The target was a bacterial zinc-binding protein. The site addressed by the 94-residue minibinder comprised one face of a target helix and the surface beside it, much of it loops.

Target sequence: MKKKLISQINNPDAADTITNQHKKFGKTIGVNGCFGSSNIGQMTGFIARKIVSEIPSAFMRCPIGLYPEVEGPSQVMLYDDYQVVIDGCKGKCLGLTCEKAGLSMDLYYTLDDNFSLKKKPGPDFDEQKMNEIADLIIKDIRKMTDA

Starting binder sequence: GFFEDYDDLMADVYALIDIVKNEDHDADEMREIIAESRDLIAQMEDMLDEITDYAIENPGKPGVLQAHYAYVTEMAFNISFFRRVIAEFEEELS

Computed backbone of the complex, before any changes:
Amino acid sequence: MKKKLISQINNPDAADTITNQHKKFGKTIGVNGCFGSSNIGQMTGFIARKIVSEIPSAFMRCPIGLYPEVEGPSQVMLYDDYQVVIDGCKGKCLGLTCEKAGLSMDLYYTLDDNFSLKKKPGPDFDEQKMNEIADLIIKDIRKMTDA
Amino acid sequence: GFFEDYDDLMADVYALIDIVKNEDHDADEMREIIAESRDLIAQMEDMLDEITDYAIENPGKPGVLQAHYAYVTEMAFNISFFRRVIAEFEEELS
């Protein structure tokens, strides 16, 4: 699939070095949450953290840097073989950011819709539910990459 | 250990970066900086492979993958900086 960035990577040498190391784990999987202020926004960040701790070829990236075109890790997302994107709510802040950057999303979730969670003020959240959702998404990732 | 070796290497890396950025250099100094830059690039490239091998062999240990990401990123930028220094100084000396 053709990927489109708002601009080219500012430091392609550094991006190439990073990508070459990460692809030694296999096809790379970018896993990112919106990490917003609500309970379910906070959950997205910790869900992503758990996923990357359990899947060796999964990496958190710096998606906030996509719009201002910050070089290096934020733009390495272009080279990931898969994109997993998790928003807390129907605002879809991260999903829309990825769309505007021209990044496809191979797995996309909103916690309120896909897991029937209610948005409440954060930063506290149900840690047991966070772990359950992370495990479900890990299963989806393994199915996607095993085929 | 492994992380202590990383800290020691980065100390040498940032010391050279400081010299490159904050001083003027004659031709002999440029040649010395090129040689040291090549040496530090080689050390960082070896460290990248060691960190990656460690992470592949230890995927379940807490924090290993995040540390791998952070260290790979830092070294990638520093390698890129020294490659640019080498190219610039070689052009100046030619």

All structures and binding effects described here were computed, and none was measured. Each mutant was compared with the baseline, the best design up to that point. Substitutions were always in the binder.

## Mutant 1: position 76

The first mutant carried tyrosine in place of Ala76, a helix 3 residue that rested against target Ala14, Thr17 and Ile18. Interaction with the target was predicted to be strongly disfavoured, and alanine was kept. No reliable binding arrangement emerged, probably because the aromatic ring could not fit between the closely apposed helices.

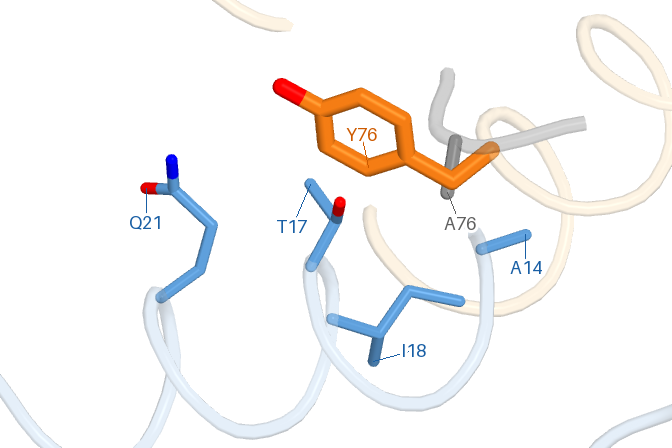
Tyrosine (orange) in place of Ala76 (gray), with target Ala14, Thr17, Ile18 and Gln21 (blue). Only one of the repeated predictions is pictured each time, with dashes for its possible hydrogen bonds; some don't hold up in repeat predictions, and the text doesn't count them.

## Mutant 2: positions 55 and 66

Methionine was put in place of Ala55, which touched target Phe25, and glutamate in place of Gln66, which had no consistent target partner. In silico, the pair looked neutral and was not adopted. Met55 still met Phe25 and Glu66 stayed free, while contacts elsewhere with target His22, Phe25 and Pro73 lapsed. Position 55 apparently had room for a longer side chain.

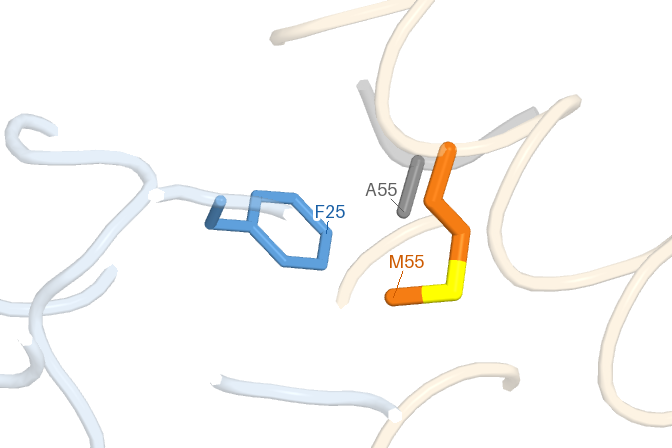
Methionine in place of Ala55, with target Phe25.

## Mutant 3: positions 52 and 83

This mutant had histidine in place of Thr52 and glutamate in place of Arg83. The threonine had hydrogen-bonded to target Gln21 and touched Lys24 and Phe25; the arginine had formed a salt bridge with target Asp13. Together the substitutions hindered predicted binding and were dropped. The binder could not be placed with confidence. Crowding by histidine or repulsion between glutamate and Asp13 could each have contributed.

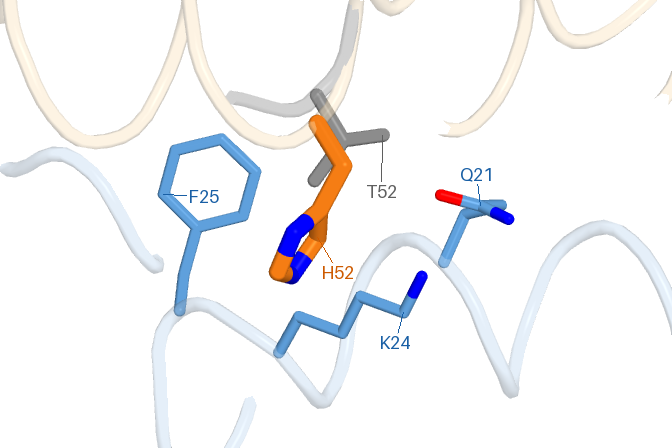
Histidine in place of Thr52, overlaid on the baseline pose, with target Gln21, Lys24 and Phe25.

## Mutant 4: position 76

Isoleucine was tried in place of Ala76, opposite target Ala14, Thr17 and Ile18. Predicted binding fell sharply, so the baseline stood. The complex was poorly defined, suggesting that a branched side chain was too bulky here despite suiting the largely nonpolar surroundings.

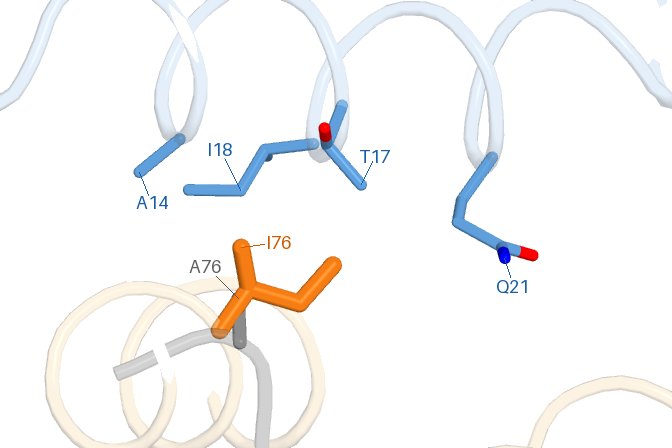
Isoleucine in place of Ala76, with target Ala14, Thr17, Ile18 and Gln21.

## Mutant 5: position 76

Glycine in place of Ala76 removed the methyl group that met the same three target residues. Interaction was predicted to be disfavoured, though less severely than with tyrosine or isoleucine, and alanine remained. No dependable pose was found. Glycine probably gave up useful packing and made the helix less stable.

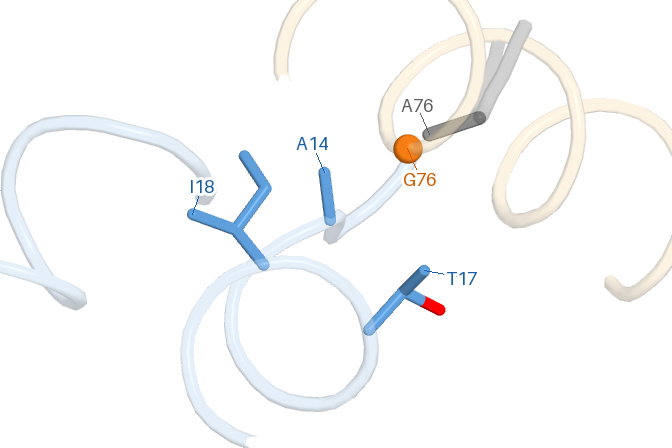
Glycine in place of Ala76, with target Ala14, Thr17 and Ile18.

## Mutant 6: positions 76 and 80

Glutamine in place of Ala76, against the target helix, was combined with leucine in place of Ser80, which had hydrogen-bonded to target Asn11 and touched Asp13. Computationally, this looked like a large downgrade and was discarded. The binder's placement was uncertain. Crowding at position 76 would fit the earlier results, although loss of the serine hydroxyl may also have mattered.

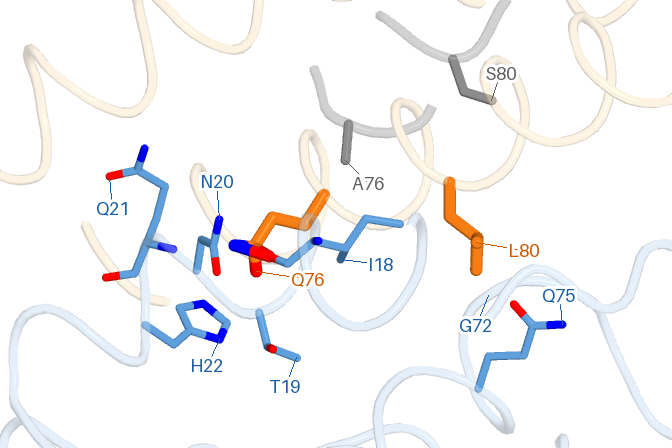
Glutamine in place of Ala76 and leucine in place of Ser80, with target residues including Ile18, Gln21, His22 and Gly72.

## Mutant 7: positions 65 and 84

Isoleucine stood in place of Leu65, which lay against target Phe25 and Pro56, and asparagine in place of Arg84, which grazed target Asn11. The pair was roughly binding-neutral in the prediction and was not retained. Ile65 kept only the Phe25 contact, and Asn84 brushed target Ile9 and Pro12. Binder Thr73 parted from target Pro73, and binder Ser80 lost its hydrogen bond to Asn11, suggesting that neither interaction was essential.

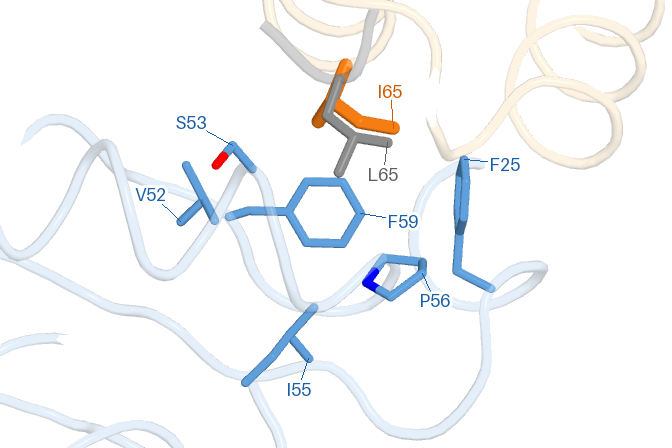
Isoleucine in place of Leu65, with target residues including Phe25, Pro56 and Phe59.

## Mutant 8: positions 56 and 65

Phenylalanine was introduced in place of both Ile56, which contacted target Lys24 and Phe25, and Leu65, which contacted target Phe25 and Pro56. Modelled binding went down, and both original residues were kept. No convincing complex formed. Two added rings may have crowded the region around Phe25, but their effects were not separated.

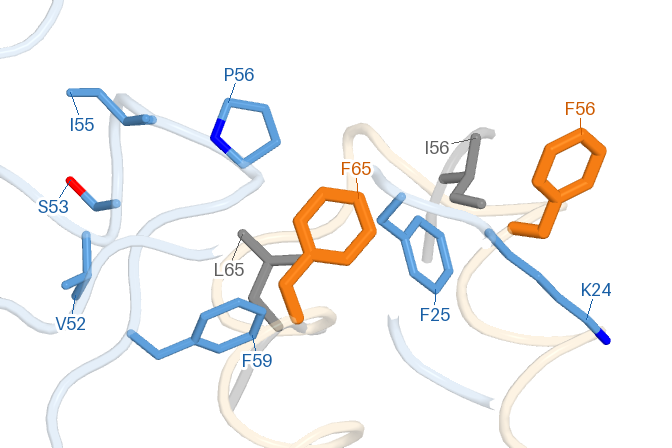
Phenylalanine in place of Ile56 and Leu65, with target residues including Lys24, Phe25, Pro56 and Phe59.

## Mutant 9: position 72

Alanine in place of Val72 shortened a helix 3 side chain that sat against target Ile18 and Gln21. Interaction was computed to be disfavoured, leaving the baseline unchanged. The pose was unresolved, plausibly because the smaller residue left a gap in the middle of the interface.

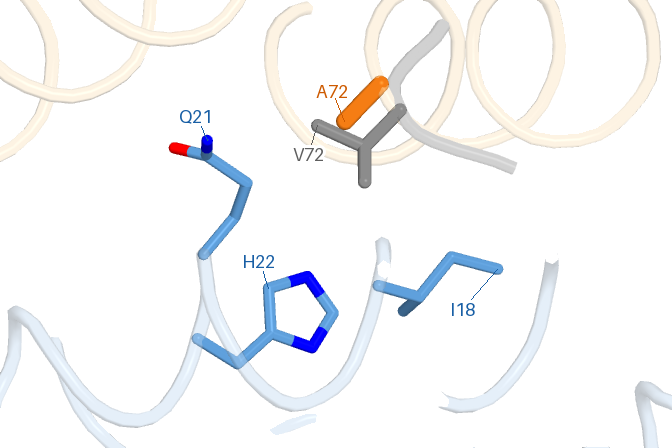
Alanine in place of Val72, with target Ile18, Gln21 and His22.

## Mutant 10: position 72

Leucine in place of Val72 lengthened the side chain facing target Ile18 and Gln21. In silico, it looked like an upgrade, and this mutant became the baseline. Leu72 kept both contacts and reached target His22, probably filling the space more completely. Elsewhere, binder Tyr69 gained a hydrogen bond to target Arg61 and binder Thr52 settled against Gln21, while binder His68 and Phe77 lost touch with target Phe25 and Asn11, respectively.

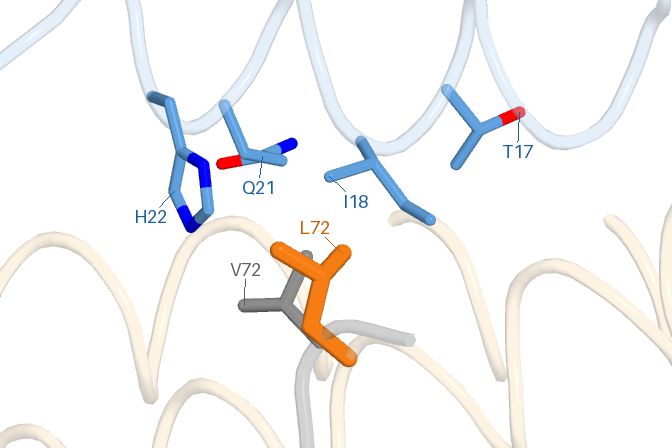
Leucine in place of Val72, with target Thr17, Ile18, Gln21 and His22.

## Mutant 11: position 84

Tyrosine was put in place of Arg84, which now only skimmed target Glu71. The substitution was predicted to be about neutral for binding and was not carried forward. Tyr84 lay against target Leu5 and Ile9, and binder Phe77 gained contact with target Ala14. Extra packing at the edge of the site appeared to add little.

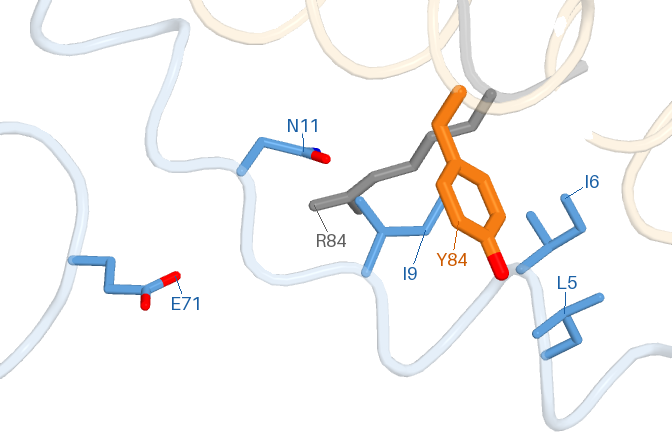
Tyrosine in place of Arg84, with target Leu5, Ile6, Ile9, Asn11 and Glu71.

## Mutant 12: positions 65 and 67

This mutant combined lysine in place of Leu65, which touched target Phe25, with glutamine in place of Ala67, which made no persistent target contact. Predicted binding rose markedly, and both substitutions entered the baseline.

Lys65 hydrogen-bonded to the backbone of target Val52, Ile55, Pro56 and Ala58 and ran alongside Phe59, whereas Gln67 remained unengaged. Binder Pro59, His68 and Tyr69 gained packing against target Pro56, Phe25 and Phe59, respectively. The lysine's ammonium group probably satisfied carbonyl oxygens left exposed where a target helix gave way to a loop, although this mutant alone could not apportion the gain between the substitutions.

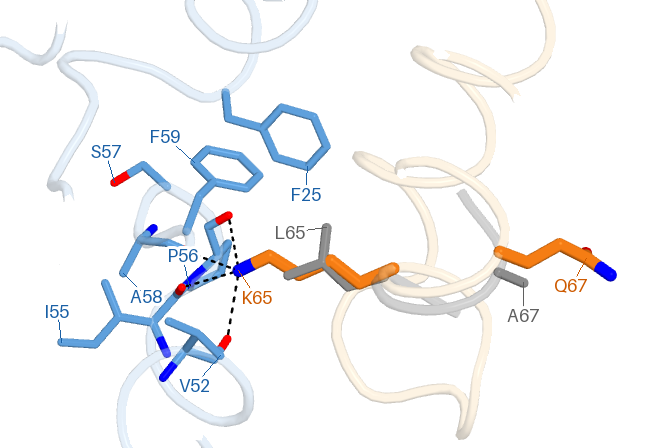
Lysine in place of Leu65 and glutamine in place of Ala67, with target residues including Val52, Ile55, Pro56, Ala58 and Phe59.

## Mutant 13: position 52

Aspartate was tested in place of Thr52, the helix 2 residue that hydrogen-bonded to target Gln21 and leaned on both it and target Lys24. Interaction was predicted to be strongly disfavoured, and threonine was kept. No trustworthy pose was obtained. Despite the nearby lysine, partly burying a carboxylate and losing threonine's methyl group may have been costly.

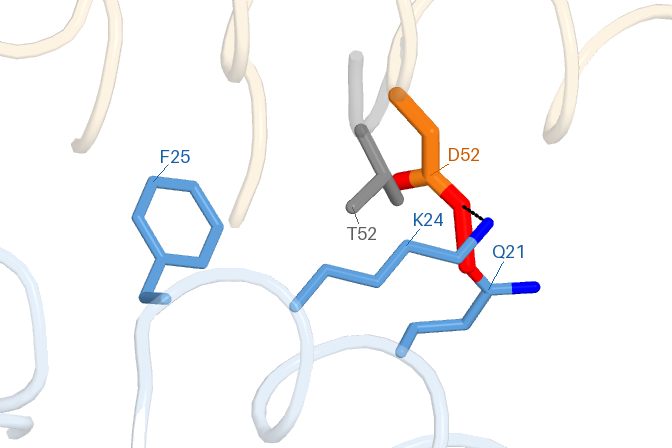
Aspartate in place of Thr52, with target Gln21, Lys24 and Phe25.

## Mutant 14: position 92

Tryptophan in place of Glu92 altered a position near the binder's C-terminus that had no stable target contact. The computed effect looked negligible, and the baseline stood. Trp92 likewise found no steady partner, presumably because it lay outside the interface. A hydrogen bond appeared between binder Ser80 and target Asp13, with no evident link to the substitution.

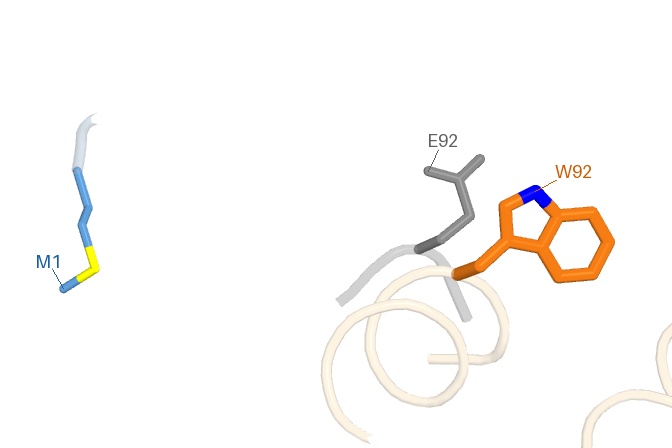
Tryptophan in place of Glu92, with target Met1.

## Mutant 15: position 65

Phenylalanine was put in place of Lys65, which bonded to the backbone of target Val52, Ile55, Pro56 and Ala58 and touched Phe59. This greatly hindered predicted binding, so lysine was retained. Phe65 still met Phe59 but made none of the hydrogen bonds. Binder His68 lost target Phe25, while binder Ser80 gained contact with target Ala14 and binder Arg84 bonded to the backbone of target Asn10. The result suggested that the lysine's value lay in its polar tip, which nonpolar packing could not replace.

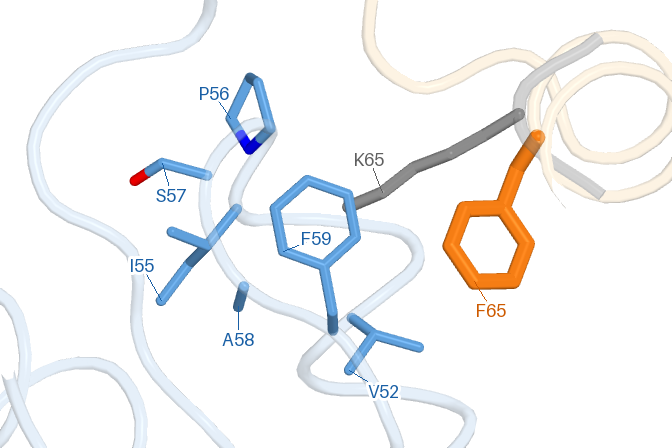
Phenylalanine in place of Lys65, with target Val52 and Ile55 through Phe59.

## Final design and target preferences

The best design was mutant 12, with leucine in place of Val72, lysine in place of Leu65 and glutamine in place of Ala67. It was predicted to bind far better than the starting design, through a confidently modelled interface.

Final binder sequence: GFFEDYDDLMADVYALIDIVKNEDHDADEMREIIAESRDLIAQMEDMLDEITDYAIENPGKPGVKQQHYAYLTEMAFNISFFRRVIAEFEEELS

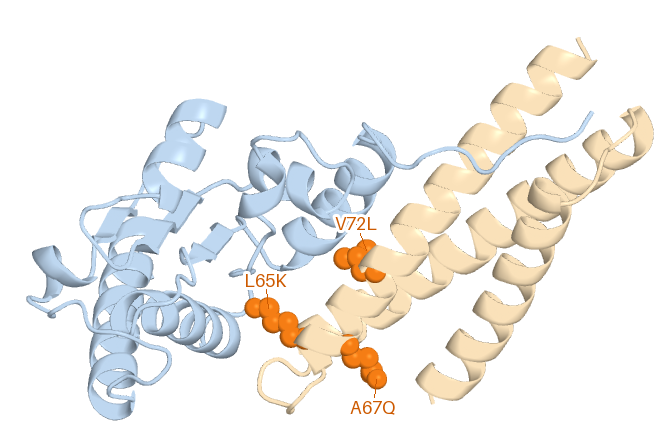
The final complex, with the target pale blue, the binder pale orange and the substituted side chains as orange spheres.

The predictions favoured a binder whose helix 3 fitted closely against the target helix around Ile18. This meant alanine at binder position 76, where larger residues and glycine both fared worse, and leucine over valine or alanine at position 72. At position 65 they favoured lysine, able to donate hydrogen bonds to the target backbone between Val52 and Ala58. On binder helix 2, the preferred design kept the small, uncharged Thr52 against target Gln21 and the aliphatic Ile56 against target Phe25. It also retained binder Asp49, paired with target Lys24, and the aromatic contacts of binder Tyr69 and Phe77, although these three were never varied.

The predictions argued against bulk at position 76, aspartate at 52 and phenylalanine at 65. Large aromatic residues at the peripheral positions 84 and 92 brought no computed benefit.